Engineer: The target is a BrnT family toxin from Marispirochaeta: MEIIWDSKKNRANLKKHGISFEEASDLFKAPNGLILELYDFEHSIEEDRIISIGPILRGTIVVVSVERDDGNTISIISARFATKKEQTLYSEEIARISHE

The starting binder is a nanobody, numbered sequentially along its chain: QVQLVESGGGLVQAGGSLRLSCAASERTLRAYSMGWFRQAPGKEREFVAAIRRRGGSTDYADSVKGRFTISRDNNKNTISLQMNSLKPEDTAVYYCAATRLRALIRDSQSYLHWGQGTQVTVSS

A model of the two together, with the target as the first chain:
């Protein structure tokens, strides 16, 4: 799996949200990190747009990305810390794992 | 909302082949990673194979690696499991399952949506 991004978007994201795409990419590199992947049906017109929610060292983040090369390449578009609602969604989905 | 229907099970002699199919909606196949699990009588359900949405990366249990192939058919809206060189120990009910959690695709508890299963019996 390869993780890529546009450097201008990375700099803008760091300025706007306080998180670089280098740091956000840790979400995809953690071998046992649980990632909730939500398919963005509204915005997946020509490319698959994915909303990934999960942990990095500094907290729970939300990464918007496009998948390419049959899912072998992830192109990060934006990254930010999760809102309380998003943290709750993530926690509820993880809690469902404990039930069959 | 998410409905999965397995087919293609049956009786086959050892060394033979079967192809299982899991029918799902286009929306499900775009949004979820898919897995095959199996359960023999008196045993725990075990991981067989998984494929990420859009036919990306695949993963296989060691016991089936090299013999089984998971694939996606976007034209038929199915996920298939091609099973070659079948052995009596492959006898089980095979289940298709779906998850939107990335890191635990081998863990049956990470899958929230399951089909009803299809029986595979391999005679010696």
């Amino acid at each position: 799996m390869e993780i890529i991004w546009d450097s201008k978007k990375n700099r803008a994201n760091l300025k706007k949200h306080g998180i670089s795409f280098e740091e956000a990419s840790d979400l995809f590199k953690a071998p046992n990190g649980l990632i909730l992947e939500l398919y963005d049906f509204e915005h997946s017109i020509e490319e698959d747009r994915i909303i990934s929610i999960g942990p990095i060292l500094r907290g729970t983040i939300v990464v918007v990305s496009v998948e390419r090369d049959d899912g072998n390449t992830i192109s990060i578009i934006s990254a930010r810390f999760a809102t309380k609602k998003e943290q709750t969604l993530y926690s509820e989905e993880i809690a469902r794992i404990s039930h069959e | 909302q998410v409905q999965l229907v397995e087919s293609g099970g049956g009786l086959v002699q050892a060394g033979g082949s079967l192809r299982l199919s899991c029918a799902a909606s286009e929306r499900t196949l775009r949004a979820y990673s898919m897995g095959w699990f199996r359960q023999a009588p008196g045993k725990e359900r075990e991981f067989v194979a998984a494929i990420r949405r859009r036919g990306g990366s695949t993963d296989y249990a060691d016991s089936v690696k090299g013999r089984f192939t998971i694939s996606r058919d976007n034209n038929k809206n199915t996920i298939s499991l091609q099973m070659n060189s079948l052995k009596p120990e492959d006898t089980a009910v095979y289940y298709c399952a779906a998850t939107r959690l990335r890191a635990l695709i081998r863990d049956s508890q990470s899958y929230l949506h399951w089909g009803q299963g299809t029986q595979v019996t391999v005679s010696s």

Analyst: All structures and binding effects here are predictions from modelled interfaces, not measurements.

Engineer: The first round is Ala31Leu/Arg102Asn. Binder Ala31, in CDR1, rests against target Tyr39 and Phe41. Arg102, in CDR3, touches target Met1, pairs backbones with Ile35 and salt-bridges Glu37. Does predicted binding drop?

Analyst: Yes, steeply, and no reliable pose emerges. Crowding by leucine or the missing charge could be responsible. The starting design remains the incumbent.

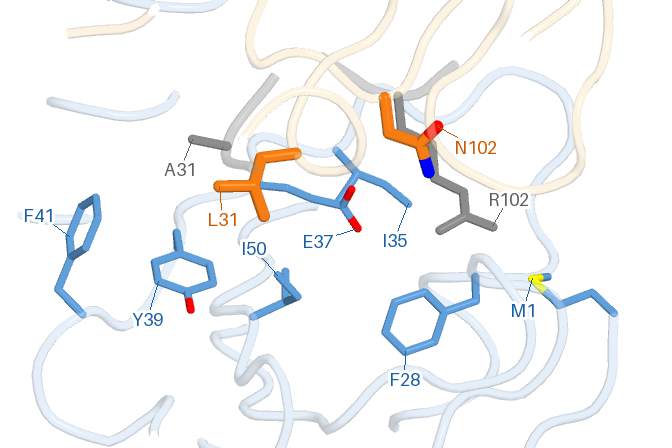
Ala31Leu/Arg102Asn near target Ile35, Glu37, Tyr39 and Phe41, with old side chains gray, new ones orange and target residues blue. Here and below, any dashes link polar atoms that lie close in one sampled model; the discussion ignores those that don't recur across predictions.

Engineer: In CDR2, Arg54 salt-bridges target Asp48. In CDR3, Arg100 lies against target Leu36 and Leu38, pairs backbones with Glu37 and salt-bridges Glu93, while Leu104 touches target Leu34. Does Arg54Ser/Arg100Leu/Leu104Asp weaken the interaction?

Analyst: Yes, it is predicted to weaken greatly, with no dependable placement. Removing positive charges and adding a negative one plausibly suits this acidic surface poorly.

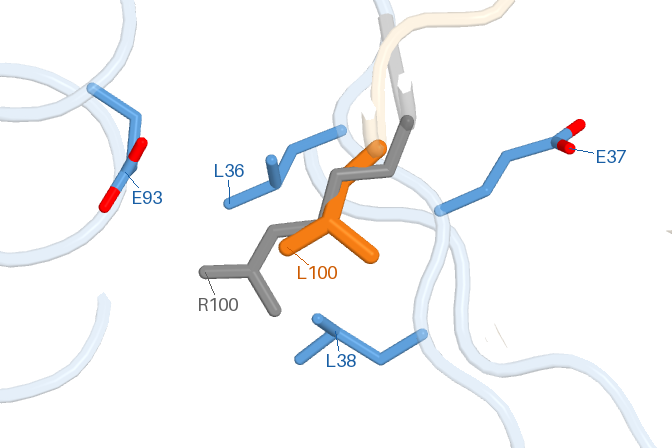
Arg100Leu beside target Leu36, Glu37, Leu38 and Glu93.

Engineer: Does Arg54Gln alone, replacing that partner of target Asp48, strengthen the hold?

Analyst: No, modelled binding gets weaker. Gln54 touches target Gly71 and Ile74 and hydrogen-bonds to the Gly71 backbone. Binder Arg30 takes over Asp48 but loses its hydrogen bond to target Tyr39. A neutral amide seems an incomplete substitute for a positive charge here.

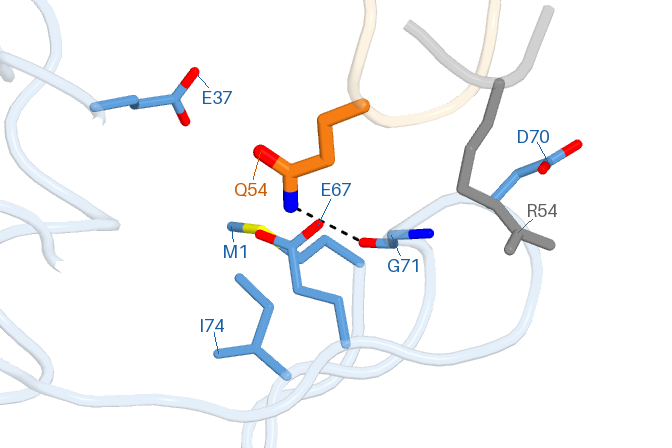
Arg54Gln near target Glu67, Gly71 and Ile74, with the old binder laid onto the new pose.

Engineer: Arg27, in CDR1, leans on target Phe41. Verdict on Arg27Tyr?

Analyst: Strongly detrimental in the prediction, leaving the pose uncertain. A ring beside phenylalanine sounds reasonable, so the old contact doesn't explain this. Arginine's charge or flexibility may matter.

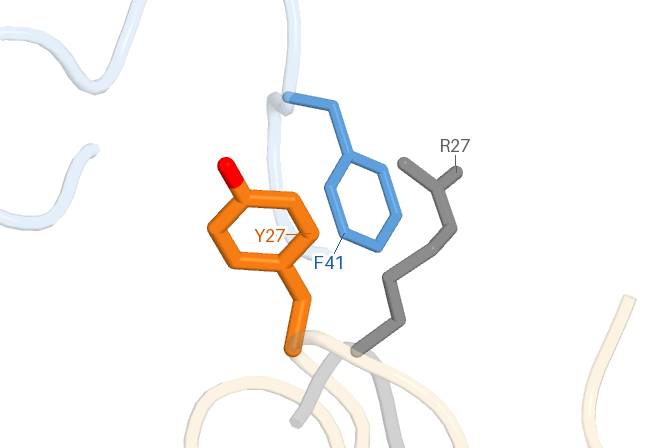
Arg27Tyr beside target Phe41.

Engineer: Arg27 has that Phe41 contact, and Gly55 in CDR2 grazes target Asp70. Is binding impaired by Arg27Tyr/Gly55Lys?

Analyst: Yes, severely, by prediction, again without a trustworthy pose. Arg27Tyr does that alone, so we learn only that the lysine doesn't rescue it.

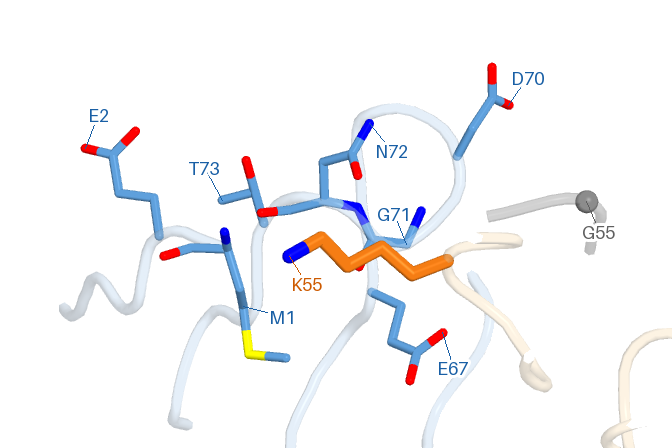
Gly55Lys near target Asp70 and Gly71, with the variant laid onto the earlier design's pose.

Engineer: Arg30, in CDR1, hydrogen-bonds to target Tyr39, and Arg100 lies along target Leu36 to Leu38 and reaches Glu93. Judge Arg30Gly/Arg100Tyr: does binding drop?

Analyst: Yes, computed binding drops sharply, and the complex has no settled arrangement. Glycine cannot supply the side-chain bond and tyrosine cannot form a salt bridge, but their effects can't be separated.

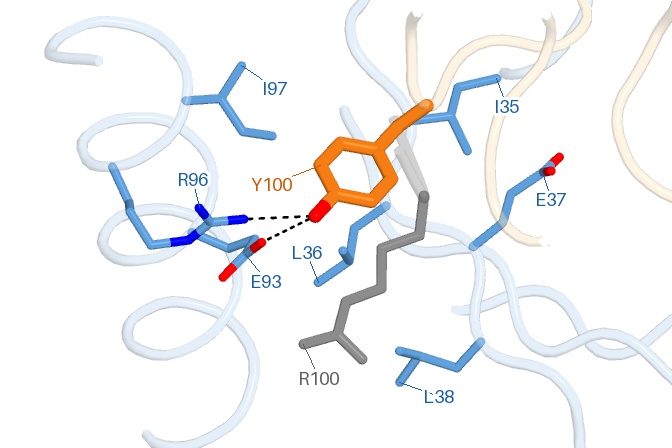
Arg100Tyr near target Leu36, Glu37, Leu38 and Glu93.

Engineer: Ile105, in CDR3, has no consistent contact with the target. Does Ile105Leu weaken the interaction?

Analyst: Yes, the predicted interaction weakens greatly and the pose becomes unreliable. Contacts offer no explanation. Perhaps isoleucine's branching helps shape the loop.

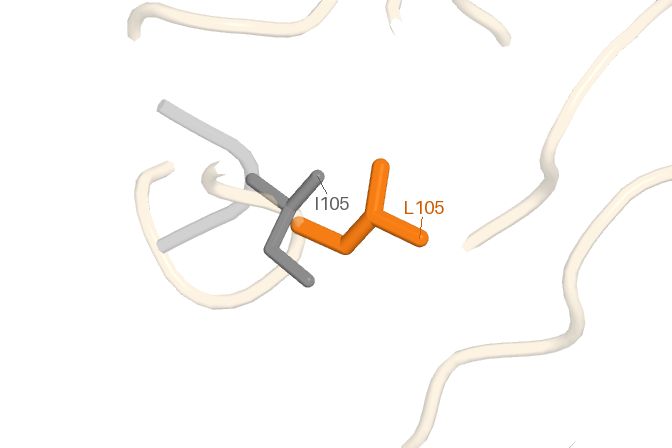
Ile105Leu, with no target residue close enough to draw.

Engineer: Arg27 meets target Phe41, and Gln109 in CDR3 meets target Ile97. Does Arg27Phe/Gln109Val strengthen the hold?

Analyst: No, expected binding gets much weaker, with no convincing pose. The resemblance to Arg27Tyr makes position 27 a suspect, though valine may contribute.

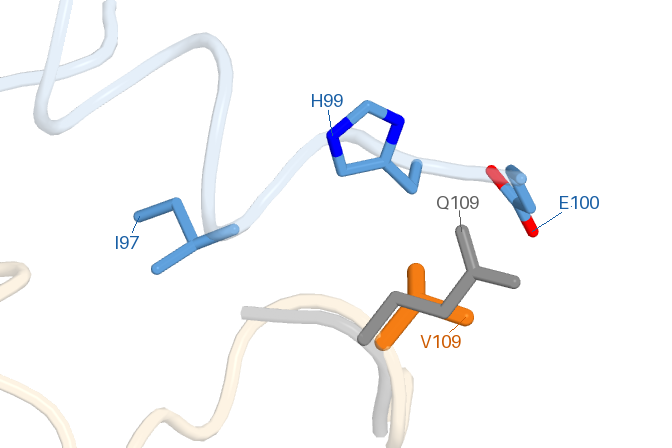
Gln109Val near target Ile97, His99 and Glu100.

Engineer: Arg54 pairs with target Asp48, and Leu101 in CDR3 nestles among target Leu36, Ile94 and Ile97. Verdict on Arg54Tyr/Leu101Phe?

Analyst: Heavily detrimental, as modelled. Tyr54 touches target Asp48 and Glu67 without a salt bridge. Phe101 keeps leucine's partners and adds target Ile35 and Glu93, but Arg100 loses its bridge to Glu93. The extra bulk apparently doesn't make up for lost charge pairing.

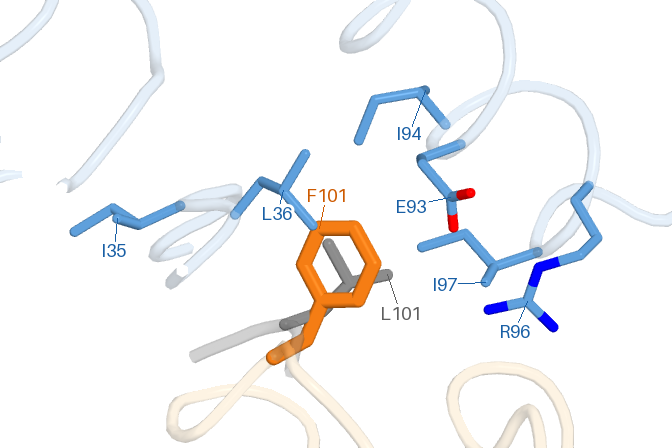
Leu101Phe among target Ile35, Leu36, Glu93, Ile94 and Ile97.

Engineer: Arg27 touches target Phe41, while Arg102 holds target Ile35 and Glu37. Is binding impaired by Arg27Trp/Arg102Tyr?

Analyst: Yes, it is predicted to be impaired. Trp27 keeps the Phe41 contact, so a ring can fit there. Tyr102 only brushes Ile35 and Glu37, losing the backbone bond and salt bridge, which may be the cost. Binder Arg54 now pairs with target Glu37 and Glu67.

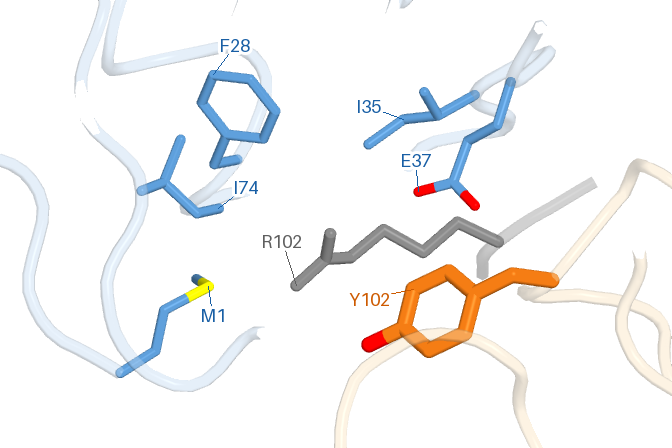
Arg102Tyr near target Met1, Ile35 and Glu37.

Engineer: Leu101 contacts target Leu36, Ile94 and Ile97, and Leu104 contacts target Leu34. Judge Leu101Val/Leu104Ala: does binding drop?

Analyst: No, predicted binding climbs, making this the incumbent. The pose shifts, and both smaller residues settle against target Ile97. Arg27 gains a hydrogen bond to the target's Ser44 backbone, and Arg30 replaces Arg54 as the partner of target Asp48. Trimming CDR3 may let the whole nanobody seat better, though neither mutation can be credited alone.

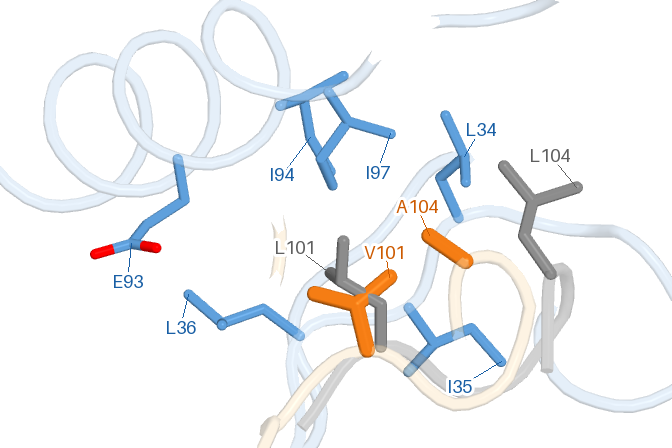
Leu101Val/Leu104Ala near target Leu34, Leu36, Ile94 and Ile97.

Engineer: In this incumbent's CDR3, Asp107 touches target Ile97 and hydrogen-bonds to the Ser98 backbone, Gln109 skims target Arg96, and Ser110 touches Ile97. Does Asp107Ile/Gln109Lys/Ser110Ala weaken the interaction?

Analyst: No, the modelled interaction tightens, and all three carry forward. Ile107 and Ala110 lie against Ile97, while Lys109 salt-bridges target Glu100 and hydrogen-bonds to the His99 backbone. Nonpolar groups around an isoleucine and a lysine facing a glutamate both make chemical sense, but the gain belongs to the set.

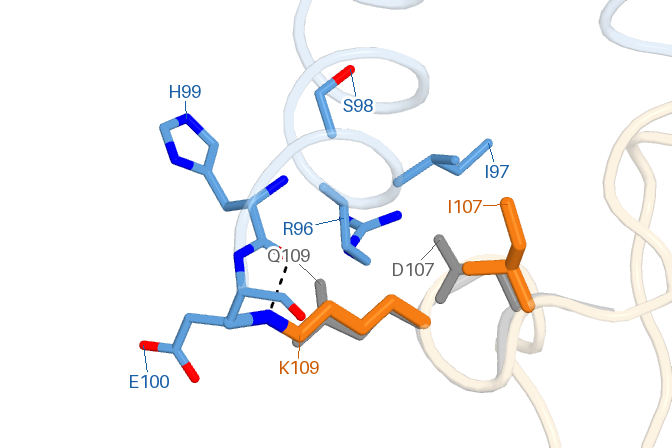
Gln109Lys and Asp107Ile near target Ile97, Ser98, His99 and Glu100.

Engineer: Val101 sits against target Ile97. Does Val101Thr strengthen the hold?

Analyst: No, computed binding gets weaker. Thr101 leaves Ile97 and only grazes target Ile35 and Leu36, and Arg100 loses contact with Leu36. Threonine is shaped like valine, so its hydroxyl is probably unwelcome in this hydrophobic patch.

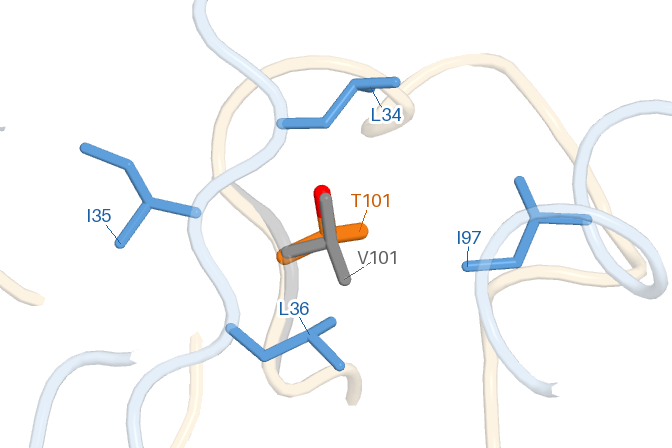
Val101Thr near target Ile35, Leu36 and Ile97.

Engineer: Arg54 now salt-bridges target Glu37 and Glu67 and touches Gly71 and Ile74. Arg100 runs along target Leu36 to Leu38, pairing backbones with Glu37. Verdict on Arg54Ser/Arg100Leu?

Analyst: Very detrimental in the prediction. Ser54 manages only a hydrogen bond to Glu67, while Leu100 keeps Leu36 and the backbone pairing. Arg102 picks up a bridge to Glu37, yet losing Arg54's bridges is a likely cause, consistent with Arg54Gln.

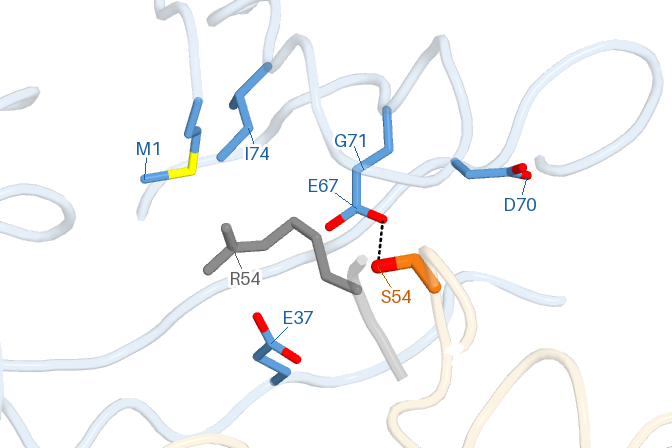
Arg54Ser near target Glu37, Glu67, Gly71 and Ile74.

Engineer: Is binding impaired by Arg100Asp alone, at that same spot along target Leu36 to Leu38?

Analyst: No, predicted binding is about preserved, and the incumbent stays. Asp100 keeps Leu36 and the backbone bond to Glu37, despite approaching the like charge of target Glu93. Arg102 gains hydrogen bonds to the target backbone at Phe28, Ala30 and Ile35, which may compensate. Position 100 seems to rely more on its backbone than its charge.

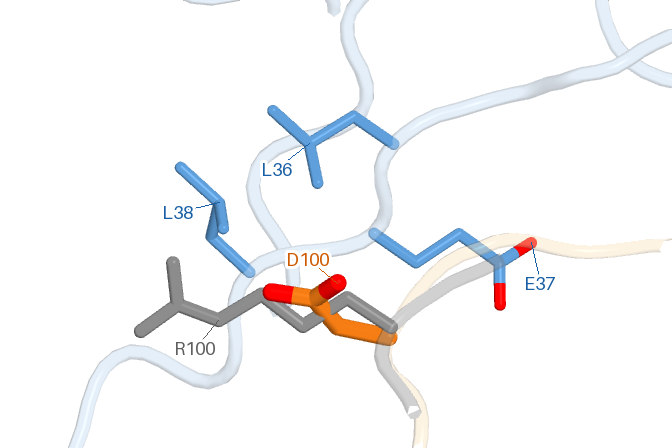
Arg100Asp beside target Leu36, Glu37 and Leu38.

Engineer: Arg53, in CDR2, salt-bridges target Glu37 and Glu67 and touches Ile50. Arg102 has only glancing contact with target Ile35 and Glu37 in the incumbent. Judge Arg53Leu/Arg102Asn: does binding drop?

Analyst: Yes, modelled binding drops a long way. Leu53 hardly reaches arginine's partners, and Arg27 loses target Tyr39, Phe41 and Ser44. Asn102 pairs backbones with Ile35, so suspicion falls mainly on removing the charge at 53, though that isn't isolated.

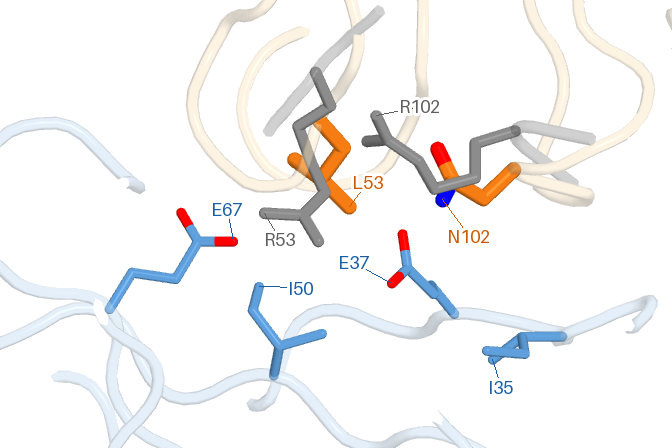
Arg53Leu/Arg102Asn near target Ile35, Glu37, Ile50 and Glu67.

Engineer: Arg53 bridges those target glutamates, Arg100 pairs backbones with Glu37, and Arg102 brushes it. Does Arg53Lys/Arg100Lys/Arg102Asp weaken the interaction?

Analyst: Yes, the expected weakening is large, and no credible pose remains. Lysine keeps the charge but lacks arginine's broad hydrogen-bonding head, and aspartate could repel Glu37. Either might matter.

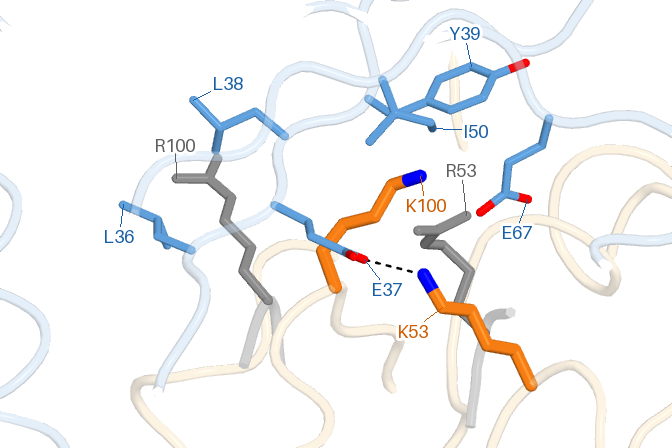
Arg100Lys and Arg53Lys near target Leu36, Glu37, Ile50 and Glu67.

Engineer: Ala103, in CDR3, lightly touches target Asn32, Gly33 and Leu34. Does Ala103Gly strengthen the hold?

Analyst: Yes, it strengthens predicted binding and becomes the incumbent. Gly103 itself only skims Gly33 and Leu34, but Arg102 regains backbone pairing with target Ile35, Arg100 salt-bridges target Glu93, and Val101 touches Glu93 too. Glycine's backbone freedom probably lets its neighbors fit better.

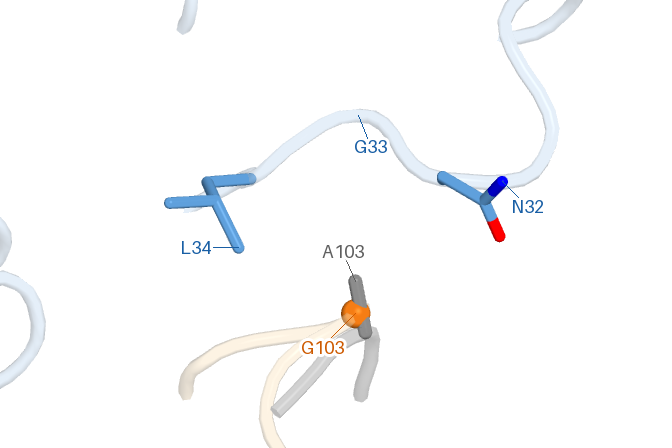
Ala103Gly beside target Asn32, Gly33 and Leu34.

Engineer: Arg100 now has that bridge, along with target Leu36, Leu38 and the Glu37 backbone. Verdict on Arg100Asn?

Analyst: Neutral, by prediction, so the incumbent stands. Asn100 keeps only the backbone bond, while Arg102 gains a hydrogen bond to the target's Phe28 backbone. As with aspartate, the arginine side chain appears replaceable.

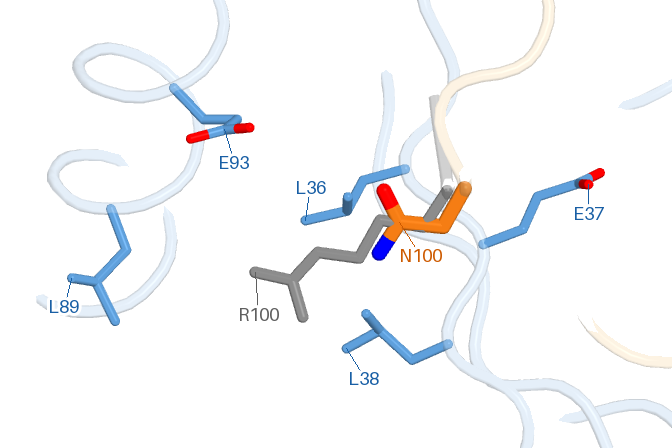
Arg100Asn near target Leu36, Glu37, Leu38 and Glu93.

Engineer: Which design is best overall?

Analyst: The one carrying Leu101Val/Ala103Gly/Leu104Ala/Asp107Ile/Gln109Lys/Ser110Ala, all in CDR3. It is predicted to bind far better than the start, with a confidently modelled interface: QVQLVESGGGLVQAGGSLRLSCAASERTLRAYSMGWFRQAPGKEREFVAAIRRRGGSTDYADSVKGRFTISRDNNKNTISLQMNSLKPEDTAVYYCAATRVRGAIRISKAYLHWGQGTQVTVSS

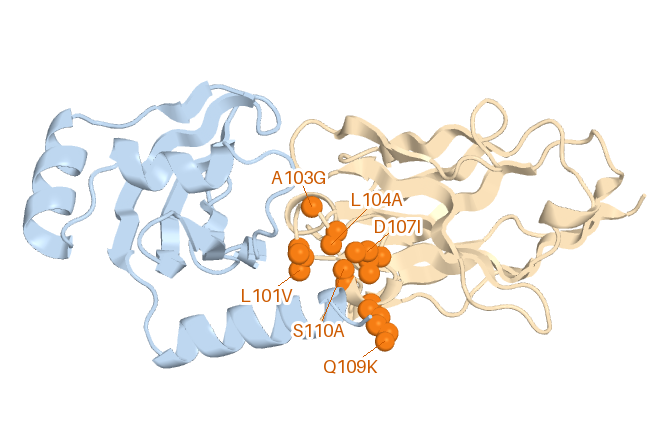
The final complex, with the target pale blue, the binder pale orange and side chains that differ from the start as orange spheres.

Engineer: What does this target want from a binder?

Analyst: The predictions favor arginines facing its acidic residues. Binder Arg53 and Arg54 pair with target Glu37 and Glu67, Arg30 with target Asp48, and framework Arg72 with target Asp70. Arg27 lies over target Tyr39 and Phe41 and bonds to the Ser44 backbone.

They also favor backbone pairing, from binder positions 100 and 102 to target Glu37 and Ile35. Position 100 tolerates aspartate or asparagine, and glycine at 103 seems to help the loop settle. Around target Ile97, the preference is for nonpolar residues: compact Val101, Ala104 and Ala110, together with Ile107. Lys109 sits nearby, touching target Arg96 and His99 in the final model.

The predictions argue against neutralizing position 54, putting tyrosine at 27 or adding a hydroxyl at 101. Replacing Arg30, Arg53 or Arg102, or enlarging 101, also looks risky, though that evidence comes only from combined mutations. Even Ile105, without steady target contact, is best left alone, since leucine there sharply lowers predicted binding in the starting design.